# Substitutions in a minibinder against FliJ

The binder covered a helical surface of the flagellar export protein FliJ from Planktomarina. One stretch of that surface offered aliphatic side chains among charged ones, and the other was rich in aromatic rings.

Target sequence: MSRKARLYELMVKRENIELRRKAEVLNELISDQDVLRDLDQKLARMVEENQLEPGPQSVQTLRSKAWYGREMARQQEFTANRLEFLGQEIVTNRNLLAQNKNKERIIADKALEHRKAVALDNDQRAETLMPSKPHSRRF

Starting minibinder, 67 residues: MTEEEIEEAARKKIESIRKRLKAEGLPDTKKAVLFRVIILYNRYLGRPDDRGRIAKEALKILLEELS

The two are predicted to dock like this:
Amino acid sequence: MSRKARLYELMVKRENIELRRKAEVLNELISDQDVLRDLDQKLARMVEENQLEPGPQSVQTLRSKAWYGREMARQQEFTANRLEFLGQEIVTNRNLLAQNKNKERIIADKALEHRKAVALDNDQRAETLMPSKPHSRRF
Amino acid sequence: MTEEEIEEAARKKIESIRKRLKAEGLPDTKKAVLFRVIILYNRYLGRPDDRGRIAKEALKILLEELS
Repeated sequence: MSRKARLYELMVKRENIELRRKAEVLNELISDQDVLRDLDQKLARMVEENQLEPGPQSVQTLRSKAWYGREMARQQEFTANRLEFLGQEIVTNRNLLAQNKNKERIIADKALEHRKAVALDNDQRAETLMPSKPHSRRF
Repeated sequence: MTEEEIEEAARKKIESIRKRLKAEGLPDTKKAVLFRVIILYNRYLGRPDDRGRIAKEALKILLEELS
């Protein structure tokens, strides 16, 4: 195996490892987005369920509802902010993955072109040493 | 870790949080446990280690229980 052919082989292997790693990162980001969207919906329902009911309420009930209301509002704001940044991260990572796939294809094409060039060169050297082929019929 | 190992660890983490709340004399309601798990998940968000995967699974379990 030529040194150049080994270099192409290593480059393709490196790009494949990077491709898998980036795909895993992207999948994790999408999974986090799904979880946070579900959390956001459920927090909205919990806020609606935390509304005061008609009639008299104990001091303990009012204090509890106020605490949960404040905490739910904090978590809604955090979740919304995270979803915004996560959406941007997902777009960025999809673009990087697409670039990585294209780079791998280009390297694989160059490796194939080199392999064809080596094979052609070997055939030409063989023809120079044996310009006619009358003895190939022996088998 | 396998997905089964992560799920088991997540359920143990939920129970650990509930027990700690109870031991501290605090409410161990579903909401109280949920908020502790949300905080935990946000701490590990974006980290590629098993603690983040466990926190995420714990959150998913609790969110399914609310549906």

Every structure and binding verdict here came from computation rather than experiment. Each step made substitutions in the running best, initially the starting design. Residues belong to the binder unless identified as the target's.

## Step 1: F35S/K60Y

F35, in helix 2, lay against target W67, Y68, E71, M72 and Q75, while K60, in helix 3, touched target V35. The variant's predicted affinity decreased sharply. No reliable bound structure emerged. Serine probably could not cover the ring's broad patch, though the two substitutions were not separated.

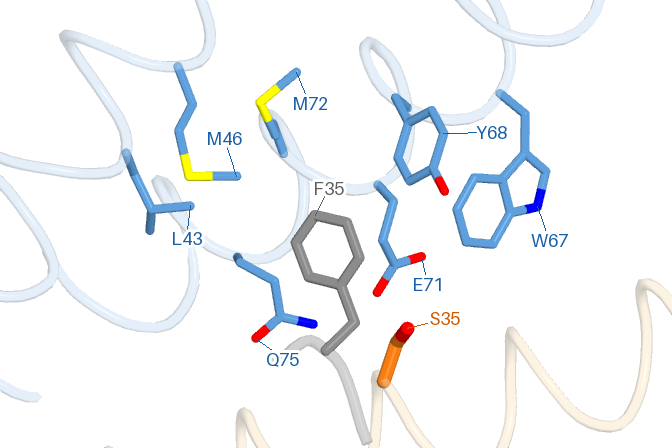
F35S overlaid on the earlier pose, with the old side chain gray, the new one orange, and target residues, including W67, Y68 and M72, blue. In every panel, a dashed line is a polar contact in that particular model; some don't hold up in repeat predictions, and the text doesn't count them.

## Step 2: L59K/L63A

In helix 3, L59 rested on target V35, and L63 on target L39 and K42. Relative to the running best, L59K/L63A was predicted to be highly detrimental to binding. The binder's placement became uncertain. Adding a charge and shortening a leucine may have spoiled the helix's nonpolar face.

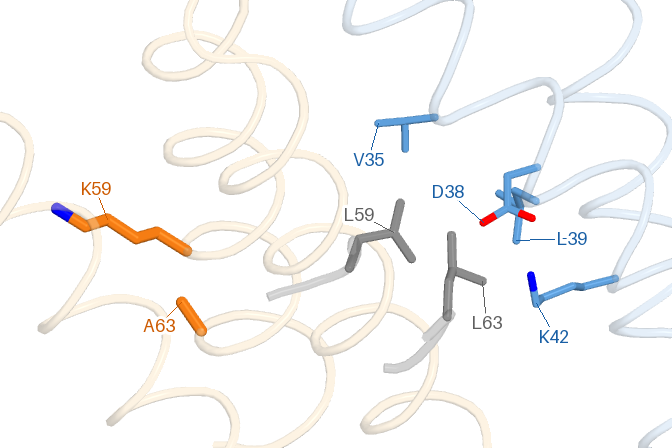
L59K/L63A overlaid on the earlier pose, beside target V35, D38, L39 and K42.

## Step 3: A32M/K56D

A32, in helix 2, grazed target Y68. K56, in helix 3, formed salt bridges with target E28 and D32, hydrogen-bonded to target S31 and touched target V35. Modelled binding after A32M/K56D was much weaker. There was no dependable pose, but aspartate would plausibly repel the carboxylates that lysine had attracted.

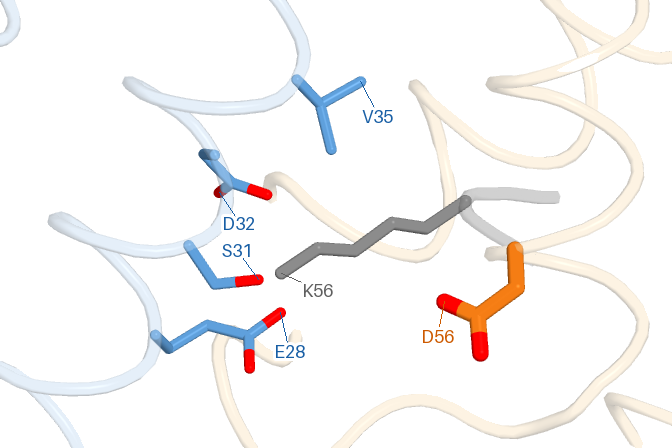
K56D overlaid on the earlier pose, near target E28, S31 and D32.

## Step 4: Y41F/S67G

Y41, in helix 2, hydrogen-bonded to target D32 and lay against target V35 and L36. The terminal S67 brushed target K42. Set against the running best, the variant was far inferior in predicted binding. Its contacts were unresolved. Phenylalanine lacks tyrosine's hydroxyl, so the missing hydrogen bond was a likely cause, although glycine may have contributed.

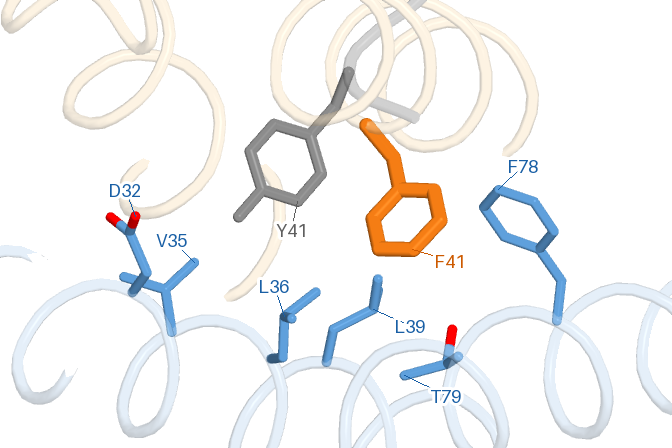
Y41F with target residues including D32, V35 and L36.

## Step 5: I38M/L59F

I38, in helix 2, met target L39 and Q75, and L59 met target V35. For I38M/L59F, the computed binding verdict was strongly unfavorable. No trustworthy complex was obtained. Both replacements were still hydrophobic, which suggested a problem of shape or bulk.

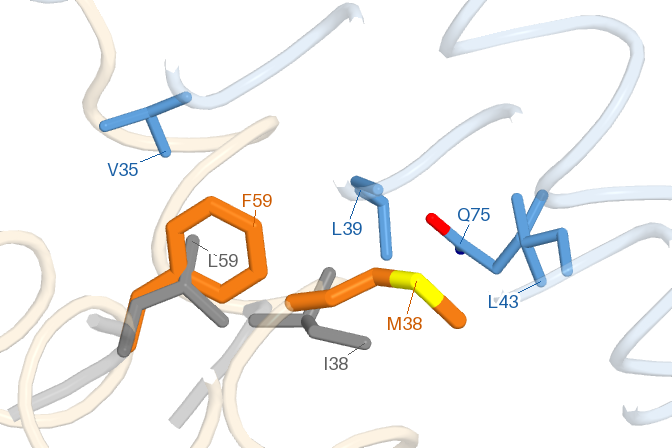
I38M/L59F with target V35, L39, L43 and Q75.

## Step 6: Y41I/G46Y

Y41 offered its hydroxyl to target D32, which the loop residue G46 only skimmed. The variant's predicted affinity fell steeply, and its binding mode was unclear. Isoleucine could not supply the hydrogen bond, and replacing glycine may also have strained the loop.

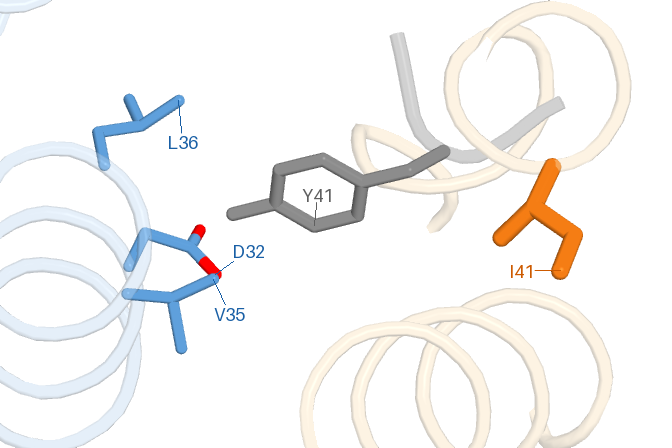
Y41I overlaid on the earlier pose, beside target D32, V35 and L36.

## Step 7: L45I/L63T

L45, in the loop after helix 2, leaned on target D32 and R82, and L63 on target L39 and K42. The pair was predicted to be very harmful to binding. New contacts could not be assigned. Both replacements branch close to the backbone and may have lacked leucine's reach.

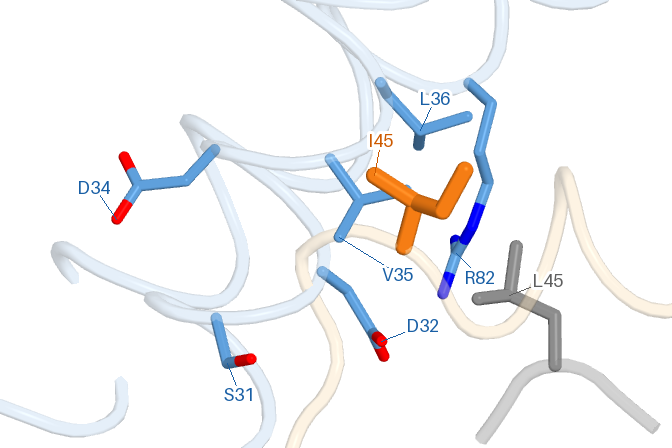
L45I overlaid on the earlier pose, with target residues including D32, L36 and R82.

## Step 8: Y41L/L63V

Y41 spanned target D32, V35 and L36, while L63 covered target L39 and K42 farther along the same target helix. Computed binding after Y41L/L63V was far weaker, with no credible pose. Hydrophobic character alone was apparently insufficient at one or both positions.

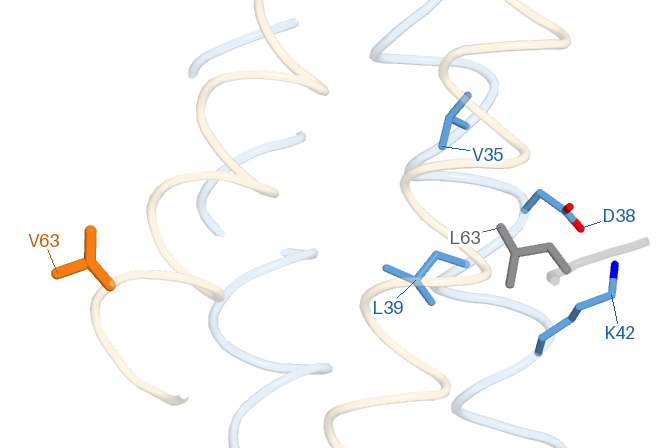
L63V overlaid on the earlier pose, near target V35, D38, L39 and K42.

## Step 9: Y41N/K56L

Y41 and K56 both made polar contacts with target D32, and K56 also reached target E28 and S31. Compared with the running best, the variant's modelled binding was greatly inferior. Its position on the target was uncertain. Leucine cannot form salt bridges, and asparagine was probably too short to stand in for tyrosine.

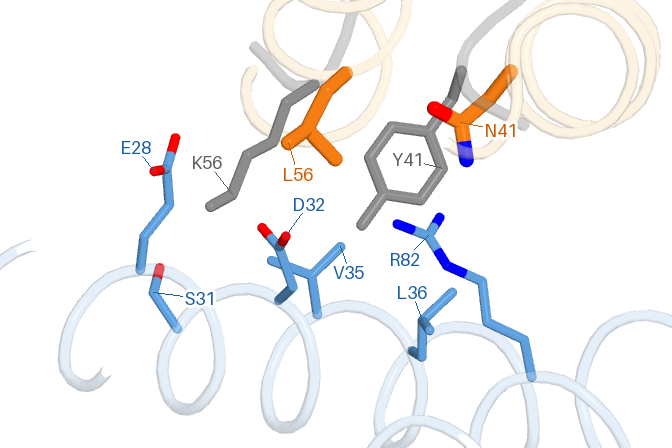
Y41N/K56L with target residues including E28, S31, D32 and L36.

## Step 10: N42E/K60M

N42, in helix 2, lightly touched target Q75 and F78, and K60 lay on target V35. The predicted verdict on binding was heavily unfavorable. No reliable pose remained, and these modest starting contacts did not explain so large a loss. Both substitutions made the binder more negative, perhaps a poor match for the site's acidic residues.

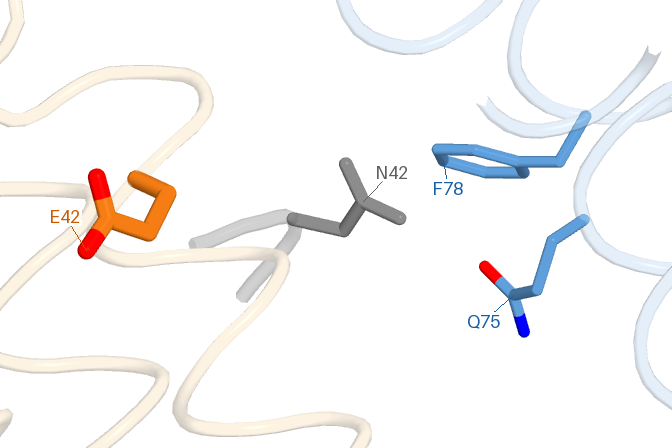
N42E overlaid on the earlier pose, beside target Q75 and F78.

## Step 11: S16E/S67A

S16, in helix 1, had no persistent target contact, and S67 grazed target K42. The variant's predicted affinity was roughly maintained, and the starting design remained the running best. E16 also stayed out of the interface, A67 still grazed target K42, and K56 lost its packing against target V35. Both substituted positions seemed peripheral.

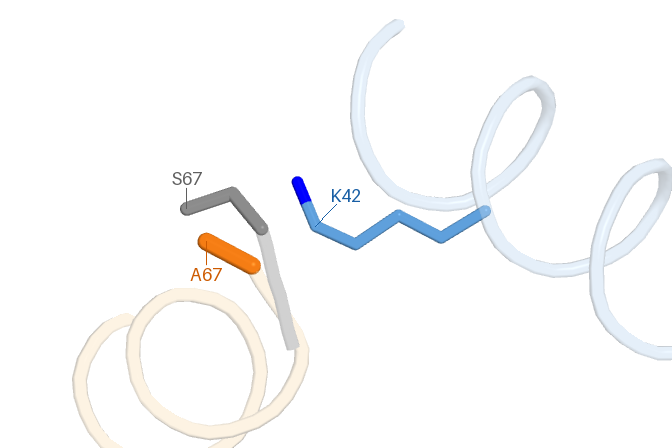
S67A beside target K42.

## Step 12: F35Q/K60A

F35 occupied the patch around target W67, Y68 and M72, and K60 touched target V35. F35Q/K60A was computed to be severely detrimental to binding. The complex could not be modelled with confidence. As in step 1, a polar residue probably suited the aromatic patch poorly, but K60 had again changed too.

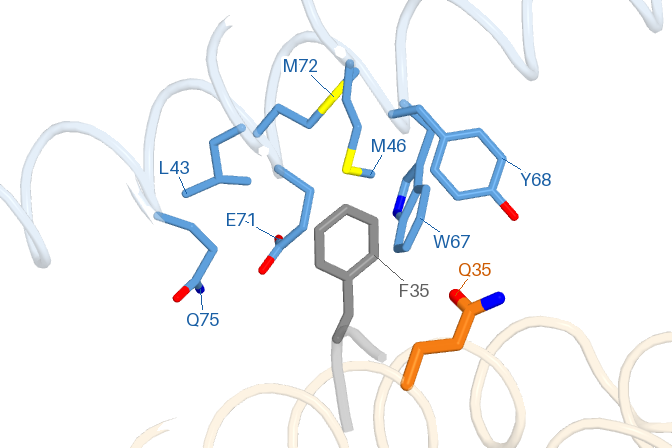
F35Q overlaid on the earlier pose, with target residues including W67, Y68 and M72.

## Step 13: K31Q/I39A

In helix 2, K31 rested against target M46 and Y68, while I39 made no lasting target contact. Predicted binding after K31Q/I39A was stronger, and the variant became the running best.

Q31 kept both partners and A39 stayed off the target. Elsewhere, L63 gained a backbone hydrogen bond to target K42. Neutral glutamine may have suited its largely nonpolar neighbors better, or the smaller alanine may have let the helices settle differently. Neither substitution was tested alone.

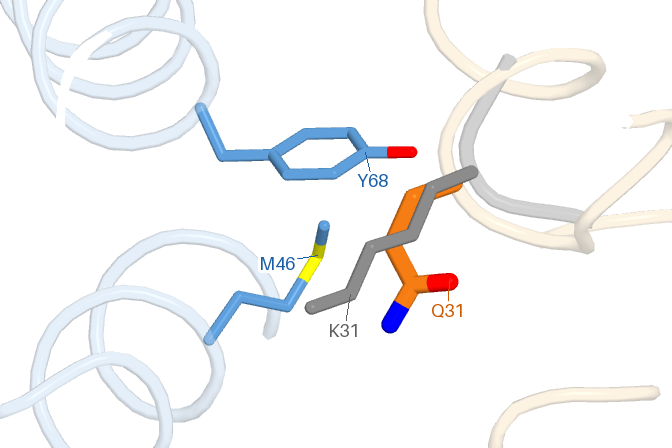
K31Q with target M46 and Y68.

## Step 14: L34I/K56H

L34, in helix 2, contacted target M46, and K56 paired with target E28 and D32. Against the new running best, the variant's computed binding was far inferior. No dependable arrangement was found. Histidine, shorter than lysine and mostly uncharged at neutral pH, probably could not sustain the salt bridges.

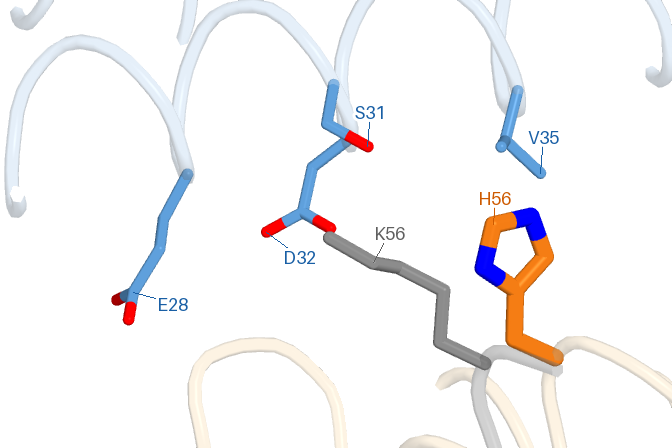
K56H with target E28, S31, D32 and V35.

## Step 15: Y41S/K60Y

Y41 hydrogen-bonded to target D32 and touched target L36, and K60 met target V35. For Y41S/K60Y, the modelled binding verdict was strongly unfavorable.

S41 made no stable target contact, whereas Y60 still reached target V35. L63 lost its contact with target D38 and its backbone hydrogen bond to target K42. New packing of P27 and A32 on target W67, and of L45 on target L36, evidently did not compensate. The loss of Y41 was the likelier cause.

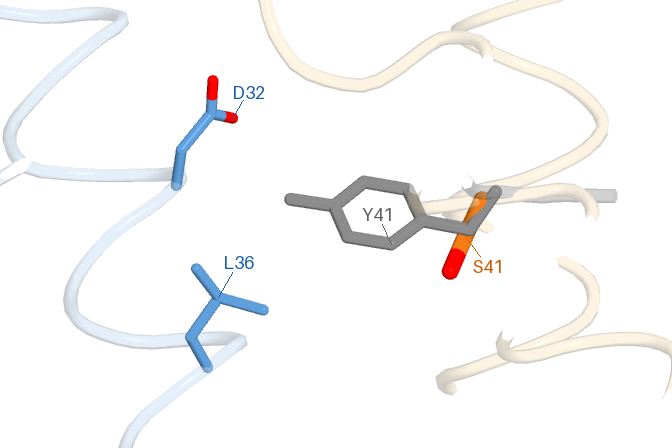
Y41S with target D32 and L36.

## Step 16: I38A/L45F

I38 sat against target L39 and Q75, and L45 against target D32 and R82. The variant's predicted affinity increased, and it became the running best.

F45 retained leucine's partners and added target F85 and L86, while A38 only brushed target L39 and Q75. L34 moved from target M46 to target L39, P27 and A32 picked up target W67, and K56 left target V35. The ring probably extended the hydrophobic interface, and alanine may have made room for the binder to shift, though their contributions could not be separated.

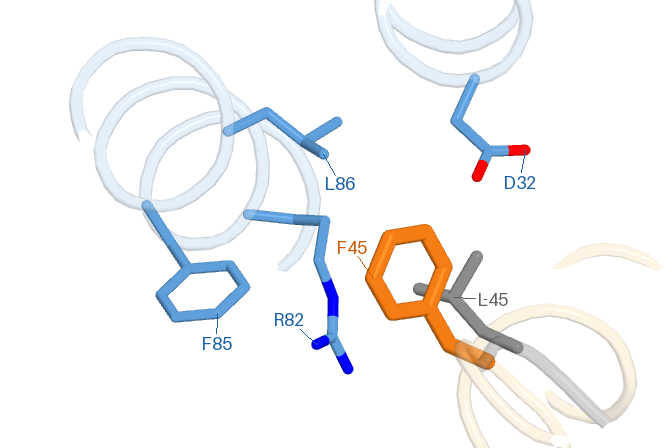
L45F with target D32, R82, F85 and L86.

## Step 17: F45W/L63N

F45 covered target D32, R82, F85 and L86. L63 touched target D38 and L39, and its backbone hydrogen-bonded to target K42. F45W/L63N was predicted to be detrimental to binding and was not kept.

W45 lost target F85. N63 lost target L39 but kept its other partners and added a hydrogen bond to the backbone of target V35, while F35 gained target L43 and M46. The lost nonpolar packing seemingly outweighed these additions.

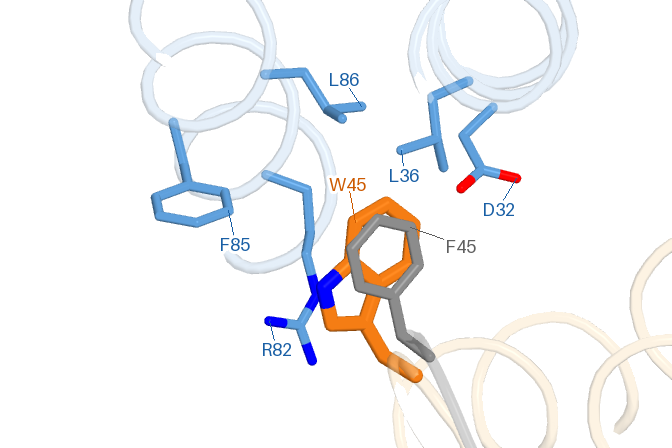
F45W with target D32, L36, R82, F85 and L86.

## Step 18: K13L/F35L

K13, in helix 1, had no regular target partner, while F35 lay on target W67, Y68, E71, M72 and Q75. Predicted binding after K13L/F35L was about the same, so the running best stood.

L13 remained outside the interface, and L35 kept all the ring's partners and added target M46. L21 and L26 also reached target W67, and A32 reached target Y68. Taken with the serine and glutamine variants, this suggested that position 35 needed hydrophobic bulk more than aromaticity.

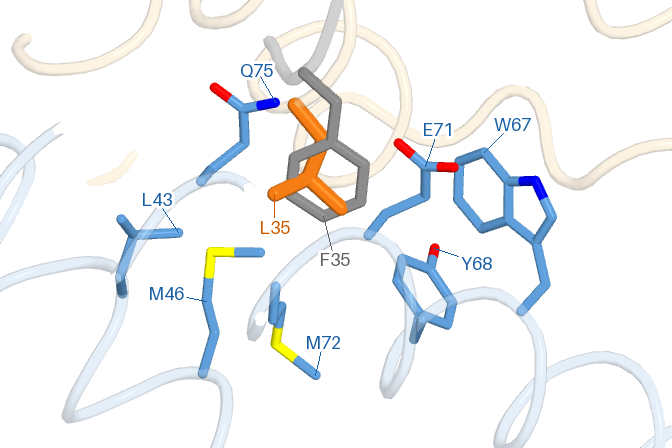
F35L with target residues including M46, W67, Y68 and M72.

## The final design: K31Q/I38A/I39A/L45F

The overall best carried the substitutions from steps 13 and 16. Its predicted binding was far better than the starting design's, and its interface was modelled with confidence.

Final sequence: MTEEEIEEAARKKIESIRKRLKAEGLPDTKQAVLFRVAALYNRYFGRPDDRGRIAKEALKILLEELS

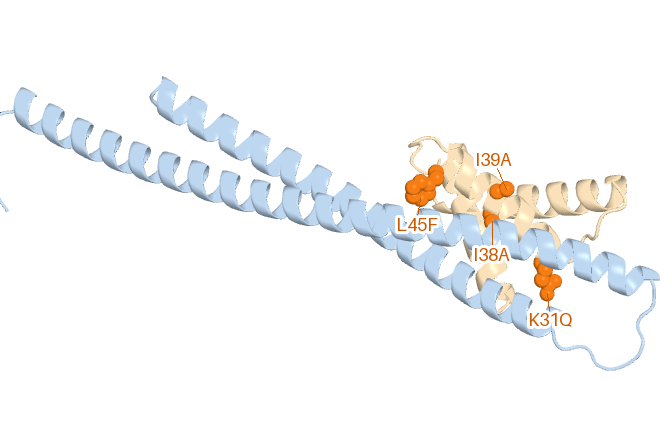
The final complex, with the target pale blue, the binder pale orange and the side chains that differ from the start as orange spheres.

## What this target wants from a binder

Because substitutions came in pairs, preferences at single positions remained inferences. At the acidic patch, the predictions favored lysine at binder position 56, bridging target E28 and D32, and tyrosine at 41, hydrogen-bonding to target D32 while covering target L36.

Elsewhere they favored well-fitted nonpolar side chains: phenylalanine or leucine at 35 against target W67, Y68 and M72, phenylalanine at 45 reaching target F85 and L86, and leucines at 59 and 63 along target V35 and L39. Glutamine at 31 was favored together with alanine at 39, and alanine at 38 together with F45.

The predictions argued against replacing Y41, K56 or L63, even conservatively, and against polar residues at 35. Variants with methionine at 38, isoleucine or tryptophan at 45, or any tested replacement of L59 or K60 also fared worse, although their partner substitutions may have been responsible.